# Designing an antibody Fv against cyclin-dependent kinases regulatory subunit 2

The target is cyclin-dependent kinases regulatory subunit 2 from Arabidopsis thaliana: MGQIQYSDKYFDDTFEYRHVVLPPEVAKLLPKNRILSESEWRAIGVQQSRGWVHYAIHRPEPHIMLFRRPLNYQQEHQAQIAK

The starting Fv, numbered sequentially along each chain: VH: EVQLVESGGGLVQPGGSLRLSCAASGFSFRYFYMNWVRQAPGKGLEWVGEIFSKSDNYTTHYAESVKGRFTISRDDSKNSLYLQMNSLKTEDTAVYYCARIPLPTVDPDDPEDLIMPWGQGTTVTVSS VL: DIVMTQTPLSLSVTPGQPASISCKSSQSRNAYIANLFLNWVLQKPGQSPQRLIYEASNRDSGVPDRFSGSGSGTDFTLKISRVEAEDVGVYYCMQHSLTMTFGQGTKLEIK

Predicted structure:
């Protein structure tokens, strides 16, 4: 059984990004042409921390899922710990 | 330190209502799915229901035994989880716990996501 | 929908002897996914529940190595290699994917 592969993070001014490469047996579970909710992508075995959003479909290679989360996620975490 | 503190339990007559609260601290509450779990005297743990995070539109699910009578809500600005219990029955007598669902993760920066904290519980007694 | 069935429901064990608890899930699904969400929880007398094992086989922080989890798919096992007096309580298998479903619990007592 192939493993789910997680890219290194990359960034713009607003978000950090990651793509997740699904092996064929997991990719079969992926709904066609549809953004998955957090509960849906966790249910197929994608293991990511809080705040990641499946934001786009990579149509040339739909088994590659595109994720992003706000750059301020670390600041929010620190604020909650401090409270 | 991650903490969950339940409150609002008490003695209630059958057919009555009660609202439980759970105050969360030490973690980014808004990102986590939350659950209510109960334990009747001398019995095992029973899942009551769940509420998802904003990423899943705060969708809720309930055990069949409480569906239609109990409502879970949350207020992410107050780091609080709620359980509204209506039409209470004697079989609803239990200690009620709020529980955070751990998030499986490959991110080494976020080991706290794997922690599964529980509150100390609040007791609800339904009797005449 | 998911039912978690534990056996036995009660154990009485001489200190220092091993114990084994079985958990069977009614849901047939991909073994990787099933294992990802399978946990073992201990509730000691008078205490709130605490998790011992996550992802079927990983011990939580502070859990002694005499506890081990194994299994795959629908069949899971918790083993205690040497039972100690502090291990008394009720052990639950639990899955937490979209719902939080518990087995019936296994009460462990010292003989």
């Amino acid at each position: 059984m192939g493993q789910i592969q997680y890219s290194d993070k990359y960034f713009d001014d607003t978000f950090e990004y990651r793509h997740v490469v699904l092996p064929p047996e997991v990719a079969k579970l992926l709904p066609k042409n549809r953004i998955l909710s957090e509960s849906e992508w966790r249910a197929i075995g994608v293991q990511q921390s809080r705040g990641w959003v499946h934001y786009a479909i990579h149509r040339p290679e739909p088994h590659i899922m595109l994720f992003r989360r706000p750059l301020n996620y670390q600041q929010e975490h620190q604020a909650q710990i401090a409270k | 330190e991650v903490q969950l503190v339940e409150s609002g339990g008490g003695l209630v007559q059958p057919g009555g209502s009660l609202r439980l609260s759970c105050a969360a601290s030490g973690f980014s509450f808004r990102y986590f799915y939350m659950n209510w779990v109960r334990q009747a005297p001398g019995k095992g743990l029973e899942w009551v229901g769940e509420i998802f995070s904003k990423s899943d539109n705060y969708t809720t699910h309930y055990a069949e035994s409480v569906k239609g009578r109990f409502t879970i809500s949350r207020d992410d600005s107050k780091n609080s989880l709620y359980l509204q219990m209506n039409s209470l029955k004697t079989e609803d007598t239990a200690v009620y716990y709020c529980a955070r669902i751990p998030l499986p993760t490959v991110d080494p920066d976020d080991p706290e996501d794997l922690i599964m904290p529980w509150g100390q519980g609040t007791t609800v007694t339904v009797s005449s | 929908d998911i039912v978690m069935t534990q056996t036995p429901l009660s154990l009485s064990v001489t200190p220092g002897q091993p114990a084994s608890i079985s958990c069977k899930s009614s849901q047939s699904r991909n073994a990787y996914i099933a294992n990802l969400f399978l946990n073992w929880v201990l509730q000691k007398p008078g205490q709130s529940p605490q998790r011992l094992i996550y992802e079927a086989s990983n011990r939580d922080s502070g859990v002694p190595d005499r506890f081990s989890g194994s299994g795959s798919g629908t069949d899971f096992t918790l083993k205690i290699s040497r039972v100690e007096a502090e291990d008394v309580g009720v052990y639950y298998c639990m899955q937490h994917s979209l719902t939080m479903t518990f087995g019936q619990g296994t009460k462990l007592e010292i003989k």

Every structure and binding outcome described here comes from computation rather than experiment.

## Round 1: heavy-chain Y33→H/D110→F

Heavy-chain Y33 rests on target E38 and S39, hydrogen-bonding to the S39 backbone, while heavy-chain D110 bonds to target S49 and forms a salt bridge with R50. What happens with histidine and phenylalanine in their places?

The variant is expected to be a weaker binder, so the starting design remains the baseline. H33 touches only S39, and F110 spreads over target S49, R50, Y73, Q74 and H77. The added packing probably cannot repay the lost polar bonds.

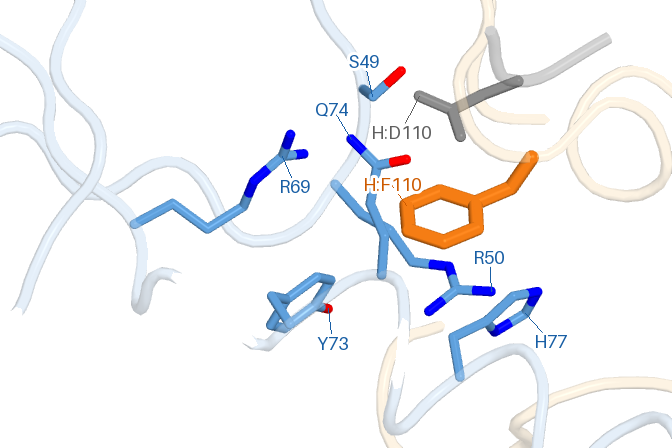
Heavy-chain D110→F near target S49, R50 and Y73, with the old side chain gray, the new one orange and target residues blue. Here and below, any dashes link polar atoms that lie close in one sampled model; only those that persist from model to model count as bonds in the text.

## Round 2: heavy-chain S28→T/T105→N

Heavy-chain S28 grazes target R50, E76, H77 and Q80, and heavy-chain T105 bonds to the target's S49 backbone. How do slightly larger polar residues fare?

This is probably a weaker predicted binder, and the baseline stays. N105 keeps the bond and packs against target Q48 and S49, but heavy-chain D113 loses its salt bridge to target R50, which may be the cost.

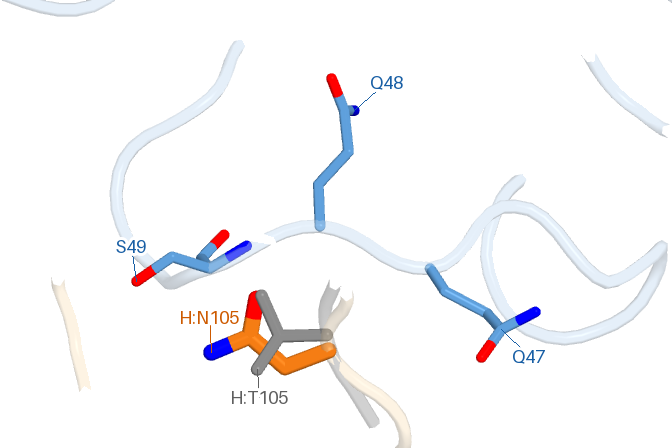
Heavy-chain T105→N beside target Q47, Q48 and S49.

## Round 3: heavy-chain Y33→N/E112→T

Heavy-chain Y33 covers target E38 and S39, and heavy-chain E112 lies against target H77. What if both shrink?

A far weaker binder is expected, and neither mutation is kept. The complex cannot be modelled reliably, so blaming the missing ring is only a guess.

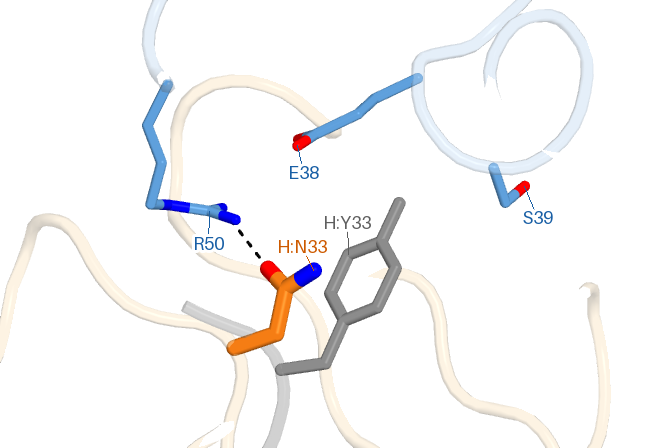
Heavy-chain Y33→N with target E38, S39 and R50.

## Round 4: heavy-chain D56→N and light-chain I33→M

Heavy-chain D56 hydrogen-bonds to target S37 and S39, close to the like charge of E38. Light-chain I33 touches target I44. What comes of a neutral amide and a flexible methionine?

The prediction is a weaker binder, so the pair is dropped. N56 bonds to E38 instead of the serines, and M33 additionally reaches target G45. Heavy-chain R30 also loses its salt bridge to target E76. The serine bonds may be worth more than relief from repulsion.

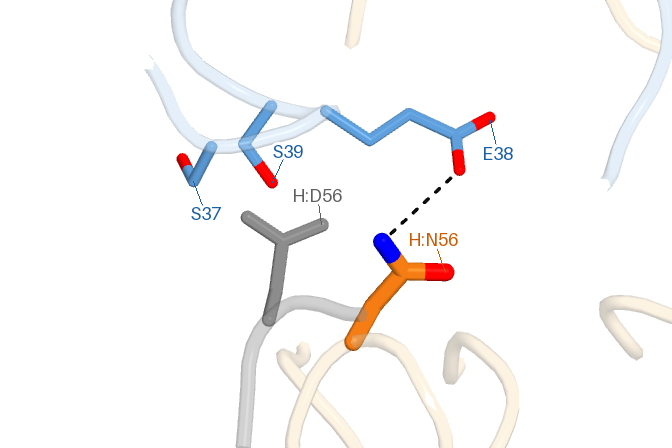
Heavy-chain D56→N beside target S37, E38 and S39.

## Round 5: heavy-chain F27→H/E112→T

Heavy-chain F27 only brushes target Q80, and heavy-chain E112 meets H77 on the same target helix. Do histidine and threonine suit this edge?

Together they are expected to make a weaker binder, leaving the baseline in place. H27 stays peripheral, T112 moves to target I81, and heavy-chain D113 loses its bond to target S49. The penalty may come from disturbing CDR-H3.

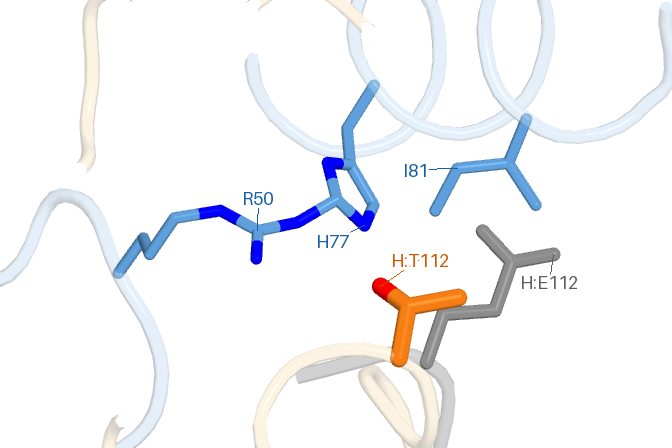
Heavy-chain E112→T with target R50, H77 and I81.

## Round 6: heavy-chain R30→N/S55→R and light-chain N30→L

Heavy-chain R30 pairs with target E76, heavy-chain S55 bonds to target E38, and light-chain N30 skims target M1. What follows when one arginine goes, another arrives and a leucine is added?

The result is expected to be a weaker binder and is set aside. R55 forms a salt bridge with E38 and reaches target R50, G51 and Y73, while light-chain L30 finds target L29. However, the Fv shifts and the E76 bridge disappears, along with bonds to target S37 and the S39 backbone. Those losses apparently outweigh the gains.

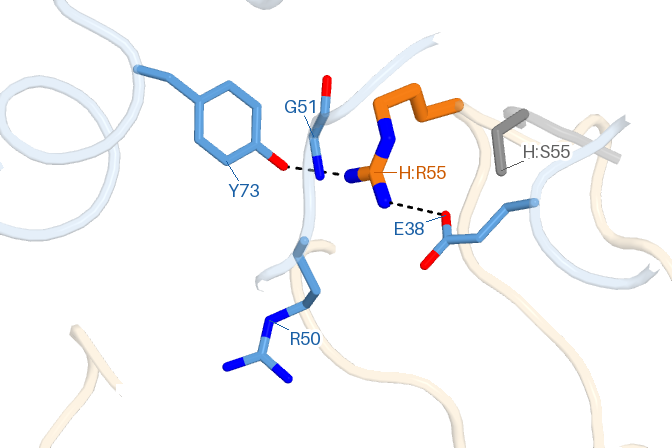
Heavy-chain S55→R among target E38, R50, G51 and Y73.

## Round 7: heavy-chain F27→T/D110→Y and light-chain Y32→S

Heavy-chain F27 is peripheral, heavy-chain D110 holds target S49 and R50, and light-chain Y32 lies on target G45 while bonding to Q47. What does this reshuffling of rings do?

It gives a weaker predicted binder, which is discarded. T27 has no lasting contact, Y110 packs against target S49, Q74 and H77 without a salt bridge, and S32 turns to target M1 and E25. As in round 1, losing the charge at 110 is a plausible cause.

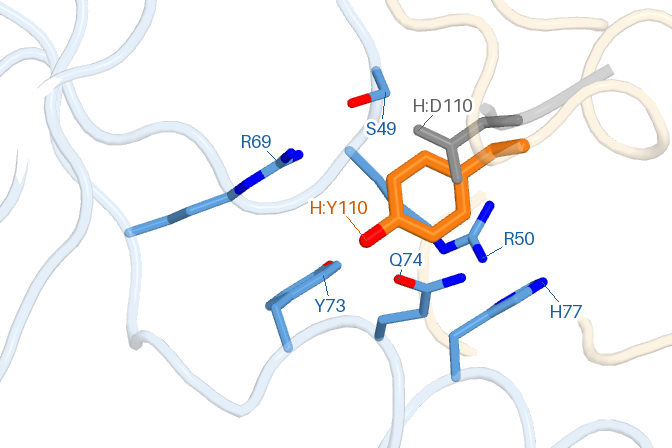
Heavy-chain D110→Y near target S49, R50, Q74 and H77.

## Round 8: heavy-chain Y33→F/F52→Y

Heavy-chain Y33 and F52 both lean on target S39, with Y33 also bonding to its backbone and touching target E38. What if one ring loses a hydroxyl and the other gains one?

This design is expected to be a stronger binder and becomes the baseline. Both rings keep their packing, and the hydrogen bond from position 33 is gone. The contacts do not explain the gain or show which mutation supplies it.

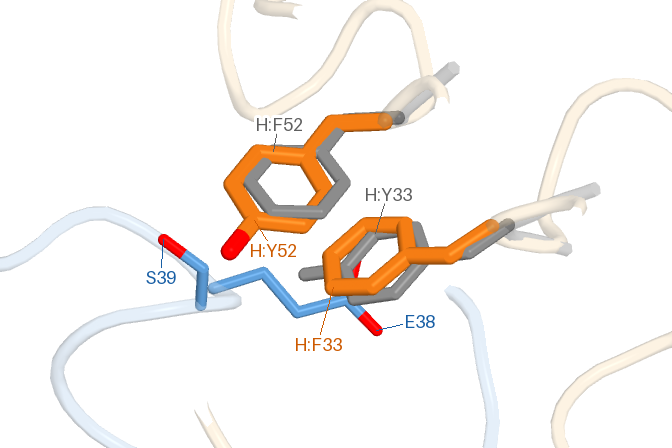
Heavy-chain Y33→F/F52→Y beside target E38 and S39.

## Round 9: heavy-chain N57→S/L103→F and light-chain H96→N

Heavy-chain L103 sits against target R42 and R50, whereas heavy-chain N57 and light-chain H96 make no consistent contact. Does a ring at 103, with smaller residues at the other two sites, matter?

Predicted binding is about the same, and the baseline is retained. F103 keeps both arginines and adds target S49. Heavy-chain D107 gains a salt bridge to target K9 while bonds to target E76 vanish, so the changes may cancel.

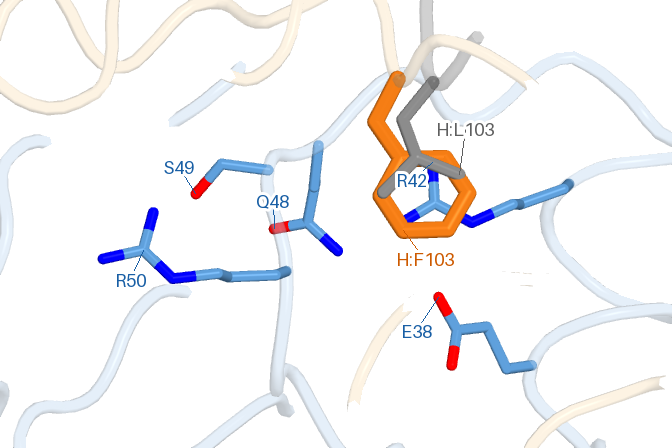
Heavy-chain L103→F with target R42, S49 and R50.

## Round 10: heavy-chain L103→F and light-chain L98→K

What if the same mutation against target R42 and R50 comes with lysine at light-chain L98, which has no stable target contact?

The variant is expected to bind about as well as the baseline and is not adopted. F103 meets the same arginines and K98 stays unengaged, suggesting that either hydrophobic side chain serves at 103.

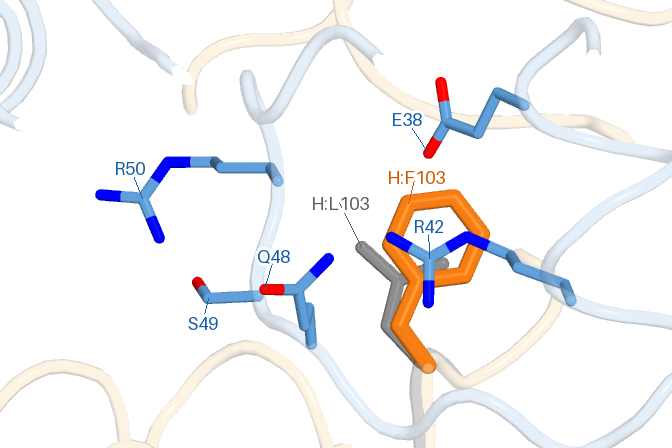
Heavy-chain L103→F near target R42 and R50.

## Round 11: heavy-chain S55→V/P104→G and light-chain I33→F

Heavy-chain S55 bonds to target E38, heavy-chain P104 rests on target Q47, and light-chain I33 on target I44. How do valine, glycine and phenylalanine compare?

They are expected to yield a much weaker binder and are rejected. No dependable arrangement emerges. A lost hydroxyl, a looser CDR-H3 or crowding near I44 could each contribute.

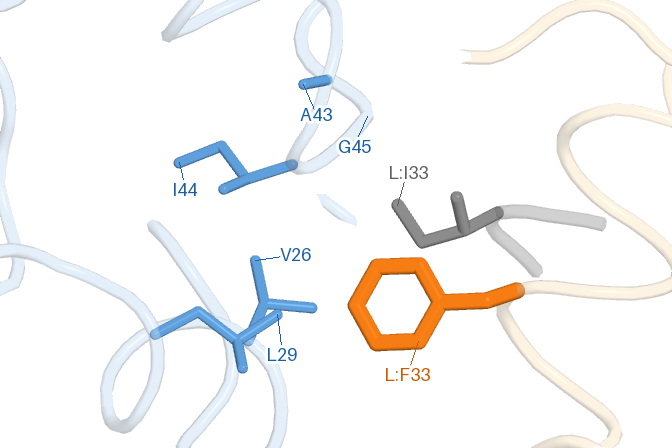
Light-chain I33→F near target A43, I44 and G45.

## Round 12: heavy-chain F29→L and light-chain L36→R

Heavy-chain F29 has no regular target partner, while light-chain L36 covers target G45 and Q47. What is the effect of trimming the first and charging the second?

Expected binding is far weaker, so the baseline stands. With no trustworthy model of the complex, the cause is uncertain: arginine may fit this uncharged patch poorly, or F29 may support its own loop.

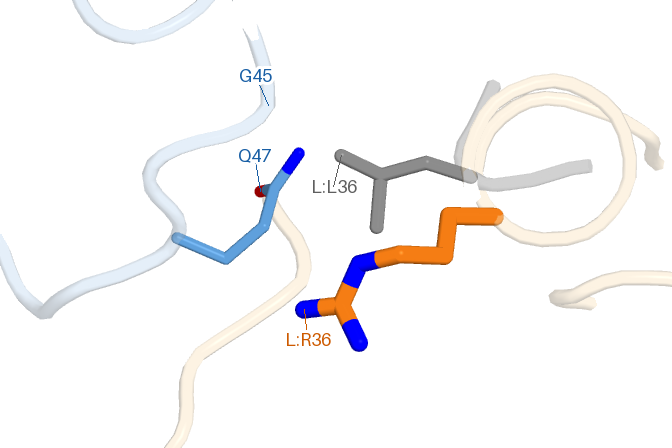
Light-chain L36→R beside target G45 and Q47.

## Round 13: heavy-chain F27→Y/Y31→H/D109→Y

Heavy-chain F27 grazes target Q80, and heavy-chain Y31 packs against target R50 and G51 and bonds to E76. In this baseline, heavy-chain D109 pairs with target K9. Where do these three mutations lead?

They lead to a far weaker predicted binder, and none carries forward. Y27 remains marginal, H31 keeps only R50, and Y109 trades the salt bridge for a faint touch on target Q74. Heavy-chain D110 also loses its bridge to R50, so broken charge pairs are a likely factor.

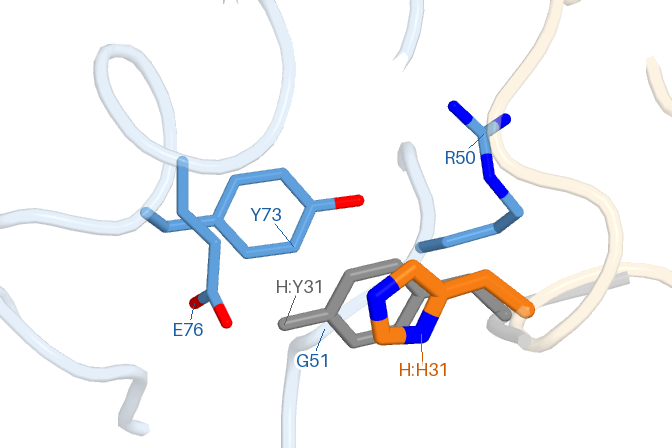
Heavy-chain Y31→H with target R50, G51, Y73 and E76.

## Round 14: heavy-chain R30→H/D110→Y and light-chain I33→M

Heavy-chain R30 pairs with target E76, and light-chain I33 touches target I44. Heavy-chain D110 now bridges to target R50 and R69 and bonds to S49 and Y73. What happens with two rings and a methionine here?

A much weaker binder is predicted, and the variant is dropped. Its placement is too uncertain to read contacts, though removing charged partners of E76, R50 and R69 is a reasonable suspect.

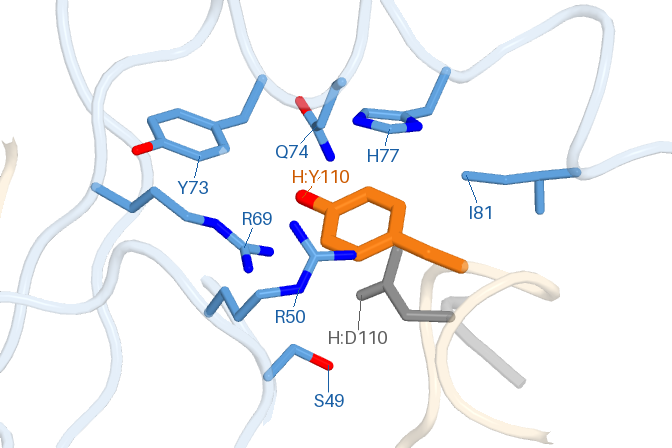
Heavy-chain D110→Y among target S49, R50, R69 and Y73.

## Round 15: heavy-chain S28→H/D56→N/D113→Q

Heavy-chain S28 lies at the rim, heavy-chain D56 bonds along target S37 to S39, and heavy-chain D113 holds target S49 and R50. What if the serine becomes histidine and both acids become amides?

The design is expected to be a far weaker binder and is not kept. No convincing bound structure is found. Amides cannot form salt bridges and accept hydrogen bonds less strongly than carboxylates, which may loosen both sites.

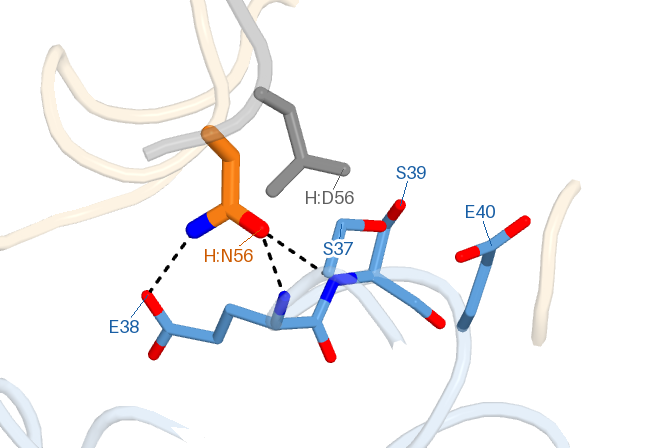
Heavy-chain D56→N near target S37, E38, S39 and E40.

## Round 16: heavy-chain G26→N/Y31→D

Heavy-chain G26 skirts target Q80 and I81, and heavy-chain Y31 contacts target R50, G51 and E76. How does an asparagine at the rim fare alongside an acid near R50?

The pair makes a weaker expected binder, so the baseline holds. N26 hardly engages, while D31 touches R50 and bonds to target Y73 and H77. The bridges from heavy-chain R30 to E76 and heavy-chain D110 to R50 break, perhaps because the new acid upsets existing pairings.

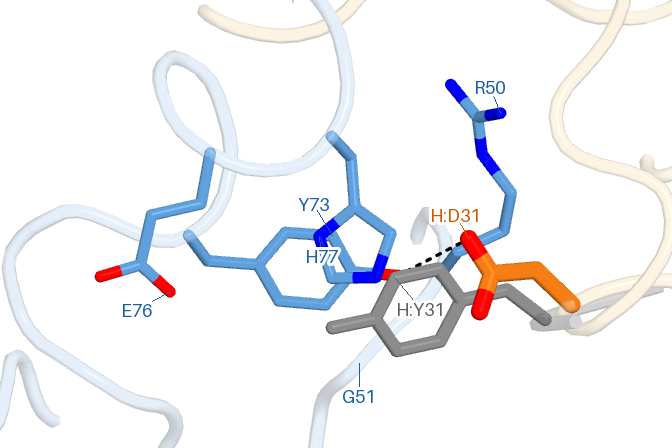
Heavy-chain Y31→D with target R50, Y73, E76 and H77.

## Round 17: heavy-chain L103→F/L114→R and light-chain L98→K

Of these three leucines, only heavy-chain L103 steadily contacts the target, at R42 and R50. What do a ring and two positive charges bring?

Predicted binding is essentially unchanged, and so is the baseline. F103 retains both arginines, while R114 and K98 find no target partner, which probably explains their tolerance.

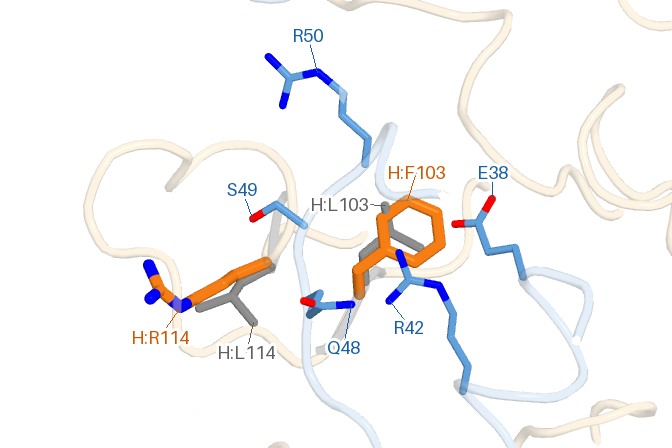
Heavy-chain L103→F/L114→R with target R42, Q48, S49 and R50.

## Round 18: heavy-chain L103→F and light-chain F37→Y/L38→M

Heavy-chain L103 meets target R42 and R50, light-chain F37 just reaches target R42 and A43, and light-chain L38 has no steady partner. How does this combination do?

It is expected to be a stronger binder, and all three mutations enter the baseline. F103 keeps its packing, M38 remains unengaged, and Y37 hydrogen-bonds to the R42 backbone. Because the other variants carrying F103 are neutral, the new hydroxyl is an attractive explanation, though no variant isolates it.

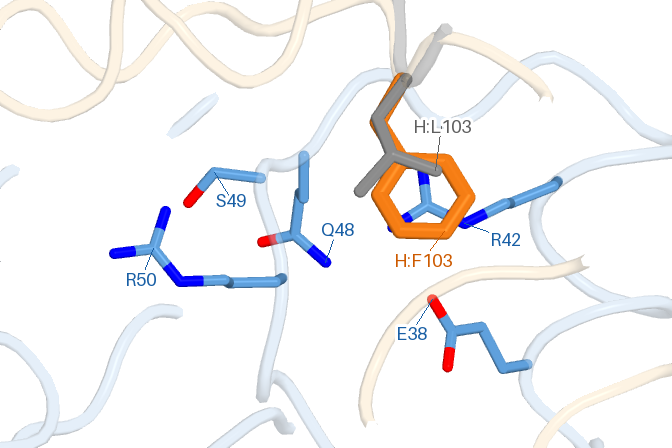
Heavy-chain L103→F beside target R42, Q48 and R50.

## Round 19: light-chain R29→M/Y32→F

Light-chain R29 makes no persistent contact. Light-chain Y32 packs against target I4 and G45 and bonds to Q47 and the G45 backbone. What if the charge and the hydroxyl both go?

A slightly stronger binder is expected, and both mutations are kept. M29 stays unengaged, and F32 rests on target M1 and G45 without those hydrogen bonds. Packing may suffice here, but the contacts leave the small gain unexplained.

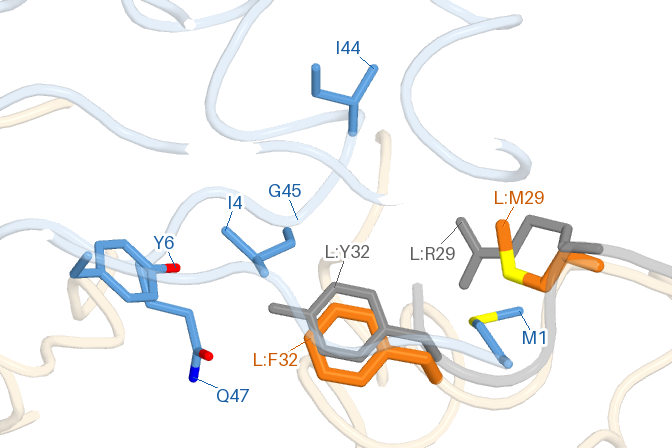
Light-chain R29→M/Y32→F with target M1, I4, G45 and Q47.

## What this target wants from a binder

The best design combines heavy-chain Y33→F/F52→Y/L103→F with light-chain R29→M/Y32→F/F37→Y/L38→M. It is expected to be a far stronger binder than the start, and its interface is confidently modelled.

Its sequence: VH: EVQLVESGGGLVQPGGSLRLSCAASGFSFRYFFMNWVRQAPGKGLEWVGEIYSKSDNYTTHYAESVKGRFTISRDDSKNSLYLQMNSLKTEDTAVYYCARIPFPTVDPDDPEDLIMPWGQGTTVTVSS VL: DIVMTQTPLSLSVTPGQPASISCKSSQSMNAFIANLYMNWVLQKPGQSPQRLIYEASNRDSGVPDRFSGSGSGTDFTLKISRVEAEDVGVYYCMQHSLTMTFGQGTKLEIK

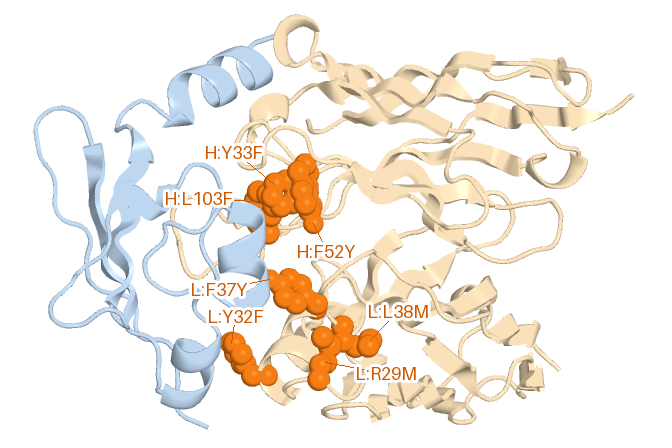
The final complex, with the target pale blue, the binder pale orange and side chains that differ from the start as orange spheres.

The predictions favor an acidic CDR-H3 around the target's Q47 to R50 loop. Heavy-chain D110 and D113 pair with target R50, and D110 also reaches target R69. Heavy-chain D107 and D109 pair with target R18 and K9, respectively. Heavy-chain residues 104 to 106 hydrogen-bond to the loop's backbone, while leucine or phenylalanine at 103 lies against target R42 and R50.

Around this center, they favor heavy-chain R30 opposite target E76, heavy-chain Y31 over target R50 and G51, and phenylalanine or tyrosine rings at heavy-chain 33 and 52 against target S39. The short polar side chains of heavy-chain S55 and D56 suit target S37 to S39. Hydrophobic residues at light-chain 32, 33 and 36 cover the patch around target I44 and G45, and light-chain Y37 offers a hydroxyl to the target's R42 backbone.

The predictions disfavor replacing interface aspartates with rings or amides, shrinking the heavy-chain aromatics at 31 and 33, and gaining contacts at the expense of established salt bridges. Since every round combines mutations, these preferences are inferences, but the predicted gains all come from designs that keep the paired charges and make modest changes to the aromatic residues around them.